Side-chain replacements in a minibinder against a Sporosarcina phage tail protein

A leucine on a helix of the target, a phage tail protein from an unclassified Sporosarcina, lay at the centre of the site, where three strands of a 70-residue minibinder met it.

Target sequence: MSKTHDFMDKQLHLIYQGLTTFGLPVYEDEIAPDEEKSLLDDYHCLVYETGPMSKNRDMKTVSQVLTVYYYCENRDDIDKRTIDIVDALDGVPRLEFIRTQKQRLQKKDTDQFVDRVILTFARVIPYGKC

Starting binder: GLRLKYPKNVIIFRKKIGDRVQFTFAKEDDDFNLYIATFIIDATGKTEDEIYAELEEKLKNSEFAKKVFN

Predicted starting complex, target first:
């Protein structure tokens, strides 16, 4: 396994571990269909996924989008939780916080809503001849 | 609080697992190696100072500290 592949695996592991510090279910890519049933009473979890890569101008590195989704309902501390998530991931090597976006999603066939925060990070991954 | 002696940019995650607390340390060296260490401490009946004292002892004696804190 190359050093780059090893770094990428370990970095994702650290991202996952940082997210688990909140005591919430953490899912990669999507909430498993059978797991979503357990969320019916309190939709409260984290999901993370990797996205596209783009070339950086400087050293031989790419930036890969890492998206974290924070789902919650009936909370008035969403901005504080958002900062806590940013802080939890701040120490992960070569992971840079970019932006957040808030959404309100309607639960199917109800007048109830789930709040979703989309947190966008960049994984700065070195590559090259060294 | 207890002050741990460790290099800058060492990541510390703290996670409660029942009566235990898990700490995770991570550090990148100059050669793109990423070192990770995890320690679990029984927090039952302990103060914060006692928990961090135990953590410091475990860290001091670890392979992670040999590679990172020298």
């Amino acid at each position: 396994m190359s050093k780059t592949h090893d770094f990428m695996d370990k970095q994702l592991h650290l991202i996952y571990q940082g997210l688990t510090t909140f005591g919430l279910p953490v899912y990669e890519d999507e909430i498993a269909p059978d797991e979503e049933k357990s969320l019916l009473d309190d939709y409260h979890c984290l999901v993370y996924e990797t996205g596209p890569m783009s070339k950086n101008r400087d050293m031989k590195t790419v930036s890969q989008v890492l998206t974290v989704y924070y789902y919650c309902e009936n909370r008035d501390d969403i901005d504080k939780r958002t900062i806590d998530i940013v802080d939890a991931l701040d120490g992960v090597p070569r992971l840079e916080f970019i932006r957040t976006q808030k959404q309100r999603l309607q639960k199917k066939d109800t007048d109830q809503f789930v709040d979703r925060v989309i947190l966008t990070f960049a994984r700065v991954i070195p590559y090259g001849k060294c | 609080g207890l002050r741990l002696k460790y290099p800058k940019n060492v990541i510390i995650f703290r996670k409660k697992i029942g009566d235990r607390v898990q700490f995770t340390f991570a550090k990148e060296d100059d050669d793109f190696n990423l070192y990770i260490a995890t320690f679990i401490i029984d927090a039952t009946g302990k103060t914060e100072d006692e928990i961090y004292a135990e953590l410091e002892e475990k860290l001091k004696n670890s392979e992670f500290a040999k590679k990172v804190f020298n």

That leucine, Leu14, formed a nonpolar patch with the target's Phe7 and its Gly91–Pro93 loop. Around the patch lay the target's basic Lys3, Lys10 and Arg94 and its polar Gln17, Thr20 and Thr21. Nothing here was measured: the structures were predicted, and each effect came from comparing how the modelled interfaces scored. Every variant was made from the baseline, meaning the best design up to that point, and judged against it.

1. Lys15Thr changed a residue on the binder's first strand that lay against target Thr20 and Thr21 and hydrogen-bonded to Thr20. The predicted effect was strongly positive, and the variant became the baseline. Threonine gave up Thr21 but kept its bond and packing with Thr20. Binder Gln22 and Thr24 now engaged target Gln17, and binder Glu28 reached target Pro93, although binder Ile36 left Leu14. The shorter, strand-favoring side chain probably let the sheet settle better against the helix.

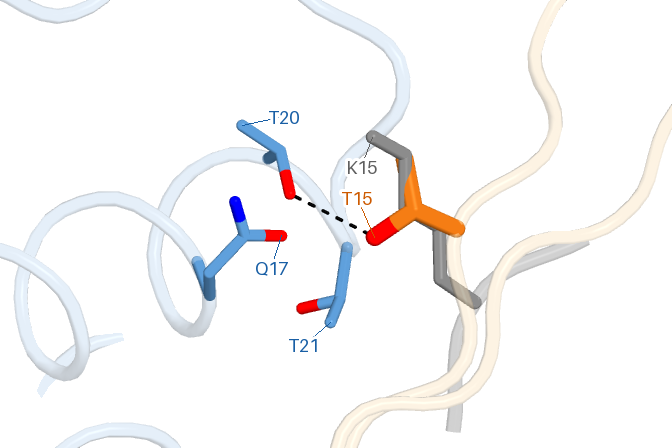
Lys15Thr beside target Gln17, Thr20 and Thr21, with the old side chain in gray, the new one in orange and target residues in blue. Dashes in these pictures mark polar contacts in a single prediction; the discussion ignores those that don't recur across predictions.

2. Glu28Gln, on the second strand, replaced a glutamate that touched target Phe7 and Pro93 and formed a salt bridge with Arg94. This variant ranked worse. Glutamine retained only Pro93, and binder Asp31 lost its bonds to target Lys3. The likely cost was giving up the charge pair and the aromatic contact together, with nothing in return.

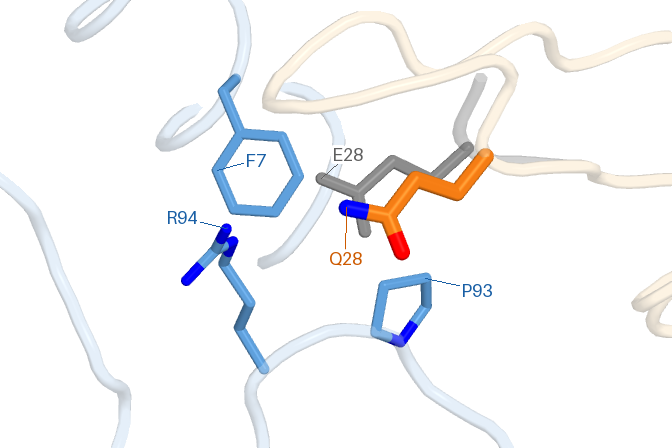
Glu28Gln with target Phe7, Pro93 and Arg94.

3. Gln22Ile + Phe32Gly altered the second-strand glutamine bonded to target Gln17 and a third-strand ring lying among target Lys3, Thr4, Phe7, Arg94 and Pro126. The pair was predicted to be strongly deleterious. Ile22 found no lasting partner, Gly32 only grazed Phe7 and Arg94, and binder Asp31 lost its salt bridge to Lys3. Both the missing ring and the missing hydrogen bond could have contributed.

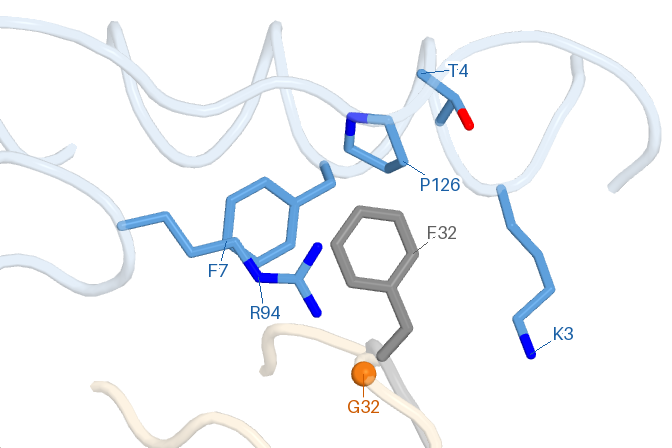
Phe32Gly with target Lys3, Thr4, Phe7, Arg94 and Pro126.

4. Ala26Phe put a ring on the second strand where a methyl group had rested on target Leu14. It ranked far worse. The phenylalanine reached target Leu14, Gly91 and Pro93, and its neighbors rearranged. Some gained contacts, but binder Ile11, Phe13 and Thr24 lost target Pro93, Leu14 and Gln17, respectively. Bulk in the middle of the sheet seems to have disturbed the fit around it.

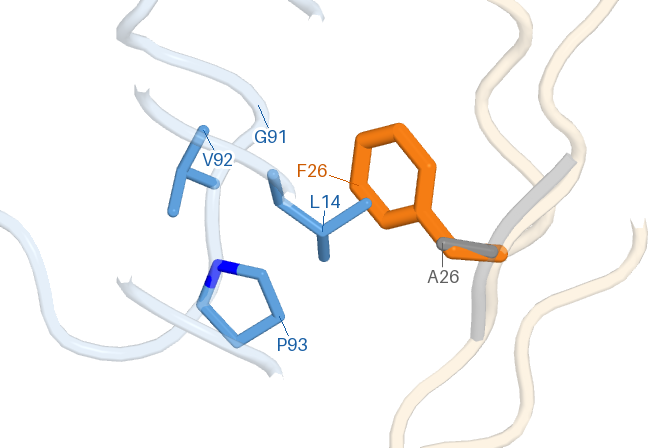
Ala26Phe with target Leu14, Gly91, Val92 and Pro93.

5. Phe13Val + Thr24Leu exchanged the first-strand ring covering target Leu14, Gln17, Gly18 and Thr21, along with a second-strand threonine touching Gln17. The predicted effect was strongly negative, and the binder could not be placed reliably. Valine may have been too short to cover the helix, or leucine may have crowded Gln17; the variant could not distinguish the two.

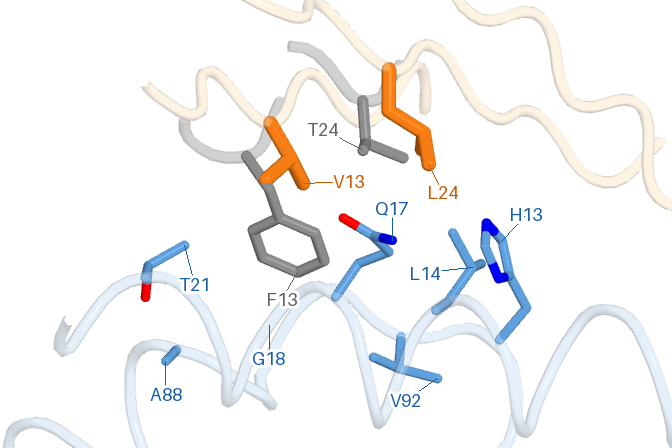
Phe13Val + Thr24Leu among target residues including Leu14, Gln17, Gly18 and Thr21.

6. Arg14Asn changed a first-strand residue of the binder that only brushed target Thr21. The replacement was predicted to be deleterious. Asparagine made the same glancing contact, while binder Leu34 lost target Pro93. The local contacts did not explain the result, though asparagine's low preference for strands might have played a part.

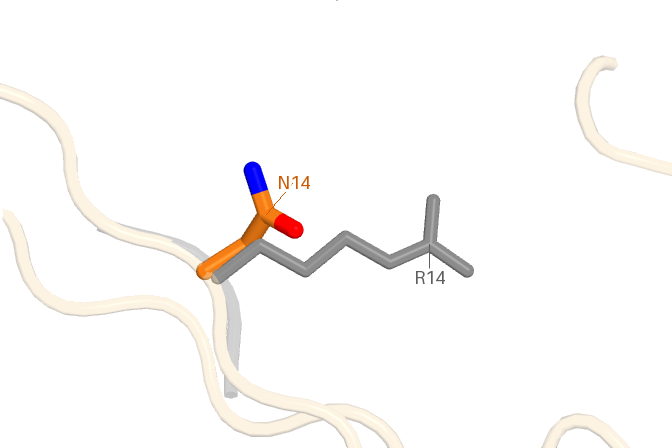
Arg14Asn on the binder, with no target residue near enough to draw.

7. Arg14Phe + Ile36Thr replaced the same peripheral arginine and a third-strand isoleucine lying against target Lys10 and His13. The variant ranked far worse, with no dependable model of the complex. Threonine offers less nonpolar surface to a lysine's hydrocarbon stem, which may have mattered, but the new phenylalanine could also have been responsible.

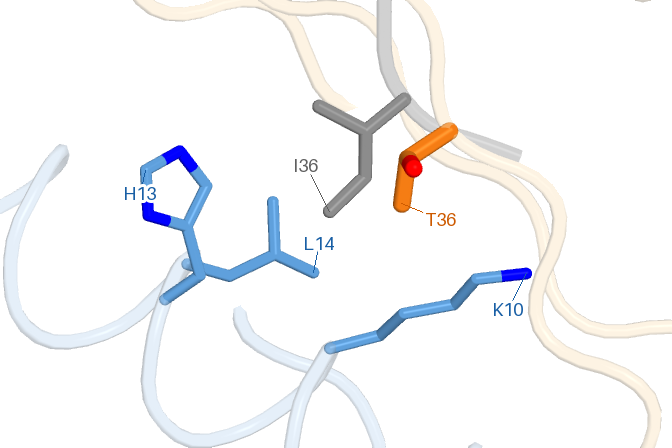
Ile36Thr with target Lys10, His13 and Leu14.

8. Leu34Gln concerned a third-strand leucine that sat among target Phe7, Lys10, Gln11 and Pro93 and made a backbone hydrogen bond with Lys10. A large negative effect was predicted, and the binder's position became uncertain. An amide would presumably shed water in this mostly nonpolar setting without finding adequate partners.

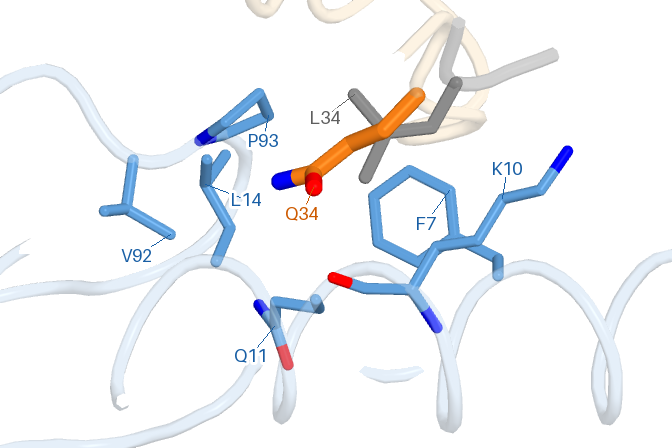
Leu34Gln, laid onto the baseline pose, with target Phe7, Lys10, Gln11, Leu14, Val92 and Pro93.

9. Asp31Lys + Phe32Glu changed the loop aspartate that held target Lys3 by a salt bridge and a backbone hydrogen bond, and the adjacent ring whose target contacts included Phe7, Arg94 and Pro126. Together they were predicted to be highly deleterious. No trustworthy pose emerged. Lys31 might have repelled Lys3, and glutamate, even near an arginine, was probably a poor substitute for a broad aromatic surface.

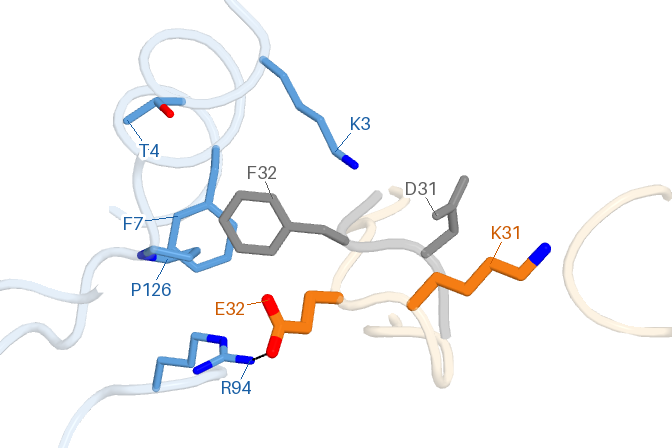
Asp31Lys + Phe32Glu with target Lys3, Thr4, Phe7, Arg94 and Pro126.

10. Gln22Phe substituted an aromatic ring for the amide that hydrogen-bonded to target Gln17. It ranked far worse than the baseline. The ring made no persistent contact with the target, suggesting that this edge of the site called for a polar partner and offered a hydrophobic group little to rest on.

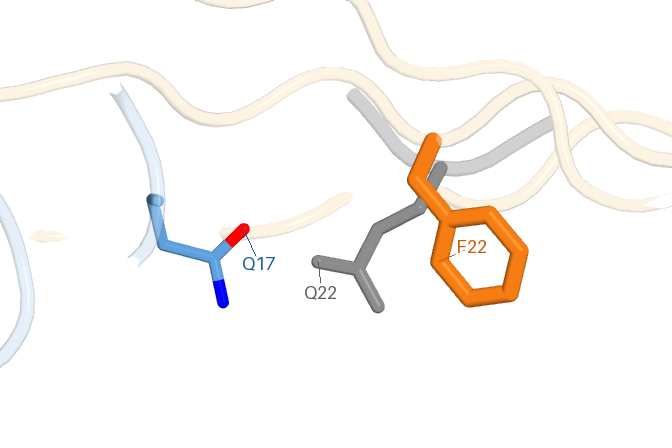
Gln22Phe with target Gln17.

11. Ala26His + Glu28Leu altered the alanine over target Leu14 and the glutamate that met target Phe7, Pro93 and Arg94. The predicted effect was negative and large, and the complex had no well-defined arrangement. Crowding by histidine would agree with the earlier Ala26Phe result, although this pair did not isolate either replacement.

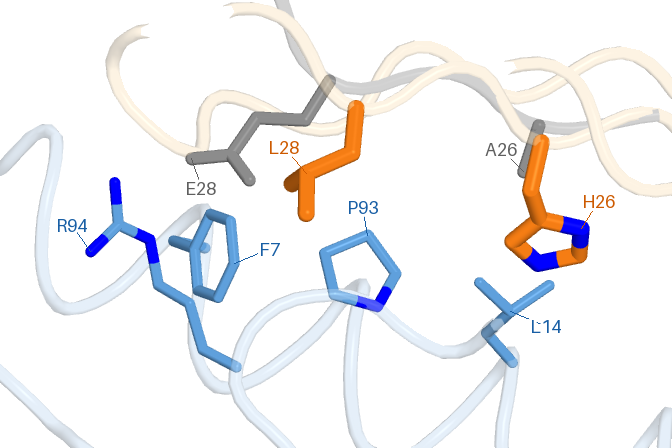
Ala26His + Glu28Leu, laid onto the baseline pose, with target Phe7, Leu14, Pro93 and Arg94.

12. Ala26Leu extended the methyl group facing target Leu14 into a branched aliphatic chain. This was predicted to be strongly deleterious, leaving no reliable placement to inspect. Aromatic, polar and aliphatic residues had now all appeared here in poorly ranked variants, which pointed to size as the common problem.

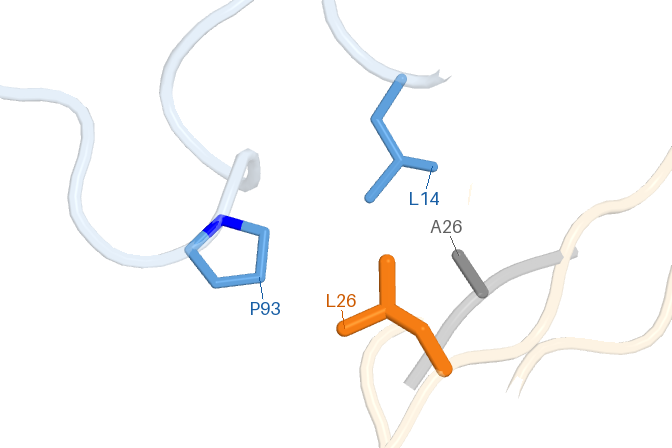
Ala26Leu with target Leu14 and Pro93.

13. Glu28Asp shortened the acidic side chain that lay on target Phe7 and Pro93 and paired with Arg94. The replacement was predicted to be neutral and was not carried forward. Aspartate kept Pro93 and the salt bridge but no longer reached Phe7. Elsewhere, binder Leu34 gained target Leu14 and binder Phe32 lost target Lys3. Set beside Glu28Gln, this suggested that the Phe7 contact could be spared while the charge pair remained.

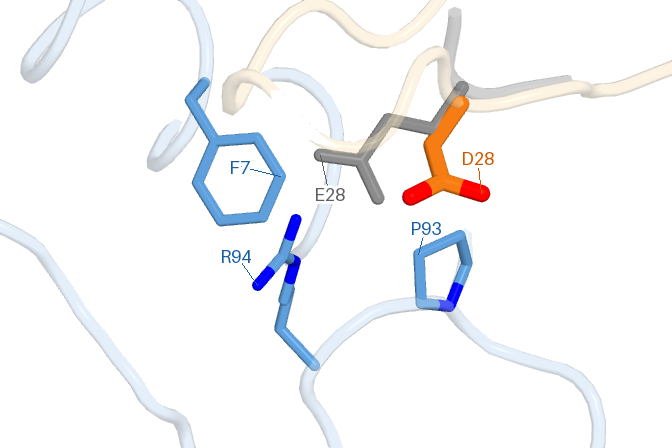
Glu28Asp with target Phe7, Pro93 and Arg94.

14. Phe13Leu placed an aliphatic side chain where the ring had spanned target Leu14, Gln17, Gly18 and Thr21. The variant ranked far worse. Leucine held the other contacts but missed Leu14, and binder Thr24 came away from Gln17. Because glycine has no side chain, Gly18 probably left a shallow hollow on the helix that a broad, flat ring covered better.

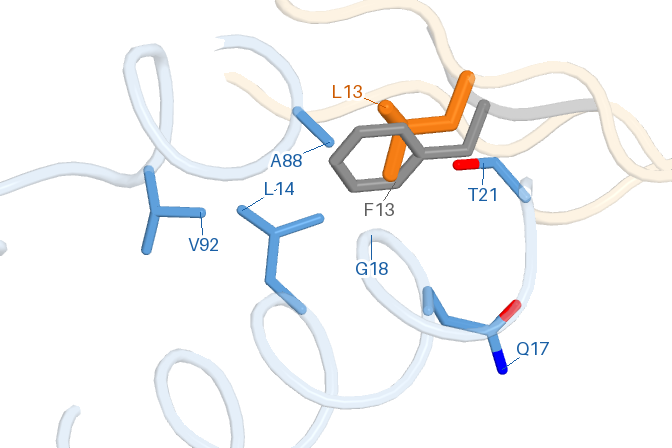
Phe13Leu with target Leu14, Gln17, Gly18, Thr21, Ala88 and Val92.

15. Ile11Val + Glu28Leu changed a first-strand isoleucine on target Gly91 and Pro93, and the glutamate contacting target Phe7, Pro93 and Arg94. The pair was predicted to be beneficial, and both replacements entered the baseline. Val11 kept the loop contacts, Leu28 lay on Phe7 and Pro93, and binder Phe13 gained target Val92. The salt bridges to target Arg94 and Lys3 disappeared, as did the contact of binder Leu34 with Pro93. Nonpolar packing plausibly made up for the lost charge pairs, though neither replacement could be credited alone. The result also made histidine the likelier problem in variant 11.

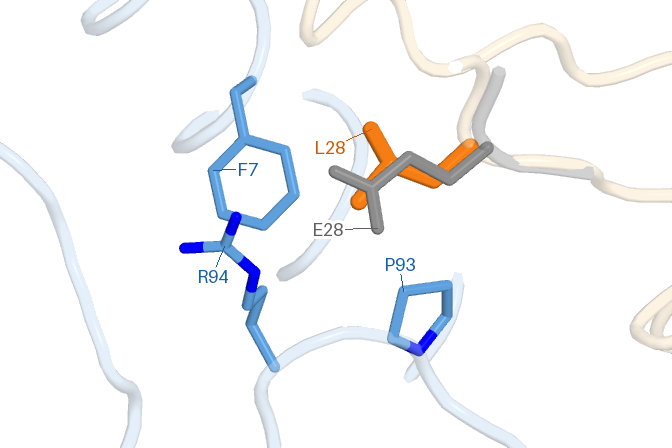
Glu28Leu with target Phe7, Pro93 and Arg94.

16. Gln22Tyr + Ile36Trp introduced aromatics in place of the glutamine bonded to target Gln17 and the isoleucine resting on target Lys10. The predicted effect was strongly negative, and the binder had no convincing position on the target. Tyrosine may have broken the amide pairing, and tryptophan may have been too large to lie against the helix.

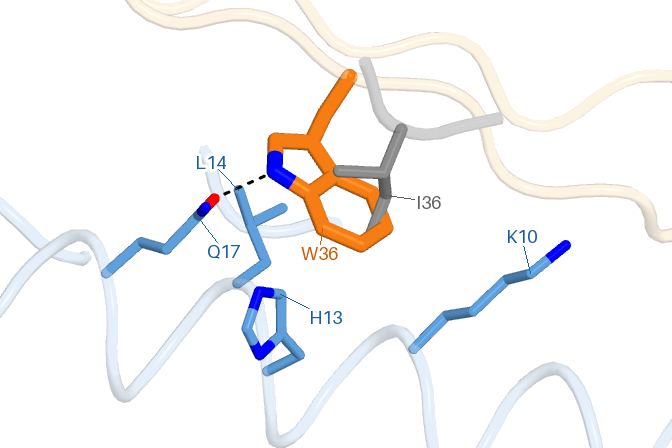
Ile36Trp with target Lys10, His13, Leu14 and Gln17.

17. Ile36Val took one carbon from the side chain touching target Lys10. It ranked worse. Valine still touched Lys10 and no other contact changed, so there was no evident structural cause; a small loss of buried surface was one possibility.

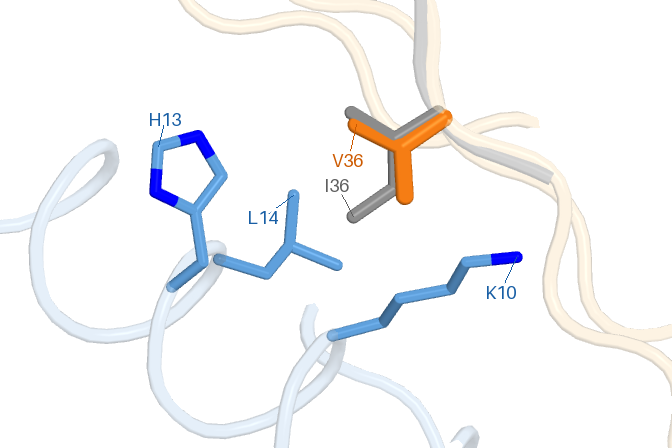
Ile36Val with target Lys10, His13 and Leu14.

18. Gln22Ile, this time alone, replaced the hydrogen-bond partner of target Gln17. Its predicted effect was negative. Like phenylalanine, isoleucine failed to stay in touch with the target, which supported a role for the hydrogen bond. The penalty was milder than in variant 3, hinting that Phe32Gly had added to that loss, although the baselines differed.

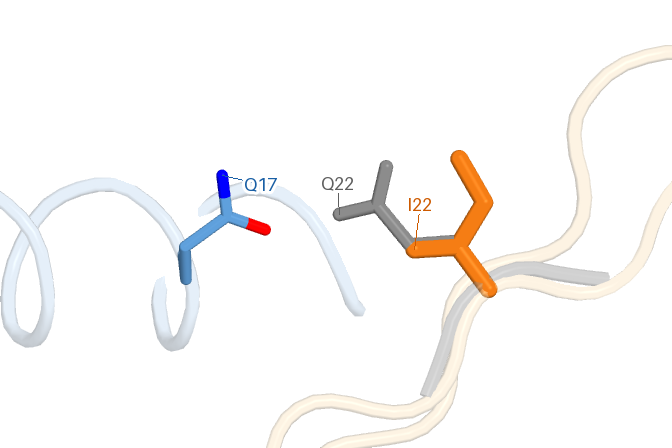
Gln22Ile with target Gln17.

19. Phe13Lys + Thr15Phe exchanged the ring that now bridged the target's Leu14 helix to its Ala88 and Val92, and the threonine bonded to target Thr20. This variant ranked far worse. Lys13 hydrogen-bonded to the backbone of target Asp87 and Asp90, while Phe15 lay on target Thr21 and Ala88. Binder Thr24 and Thr38 took over target Gln17 from Gln22, and binder Ala26 and Phe32 lost target Leu14 and Arg94, respectively. The sheet appeared to have shifted, with the new bonds failing to compensate for the lost packing.

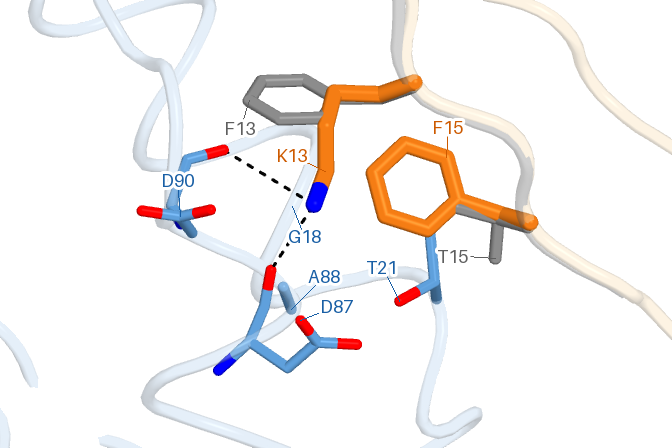
Phe13Lys + Thr15Phe, with the old binder laid onto the new pose, beside target Gly18, Thr21, Asp87, Ala88 and Asp90.

The best design was variant 15, which carried Ile11Val + Lys15Thr + Glu28Leu. It ranked far better than the starting binder, and its interface was predicted with confidence.

Final binder: GLRLKYPKNVVIFRTKIGDRVQFTFAKLDDDFNLYIATFIIDATGKTEDEIYAELEEKLKNSEFAKKVFN

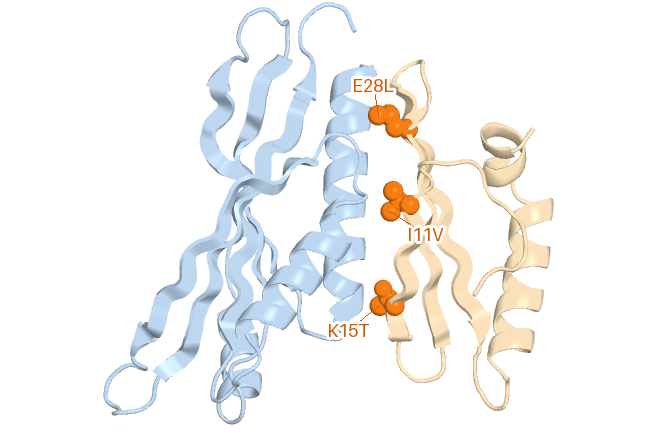
The whole final complex, with the target in pale blue, the binder in pale orange and the side chains that differ from the start as orange spheres.

Against this target, the predictions favored a sheet with a closely fitted nonpolar centre. On the binder, that meant an aromatic ring at position 13 over target Leu14 and Gly18, a small alanine at 26 facing Leu14, and a leucine at 34 beside target Phe7 and Lys10. Isoleucine at 36 was preferred to valine. Binder Phe32 covered target Phe7, Arg94 and Pro126, though the evidence for keeping it came only from paired replacements. Position 28 accepted either an acid paired with Arg94 or a leucine on target Phe7 and Pro93, the latter ranking better in combination with valine at 11.

At the polar edge, the predictions favored neutral hydrogen-bonding side chains: threonine at 15 for target Thr20 and glutamine at 22 for target Gln17. They argued against bulk at 26, loss of the ring at 13, an amide at 28 or 34, and hydrophobic residues at 22. Extra contacts were no guarantee of a better modelled interface when they came at the expense of the packing around target Leu14.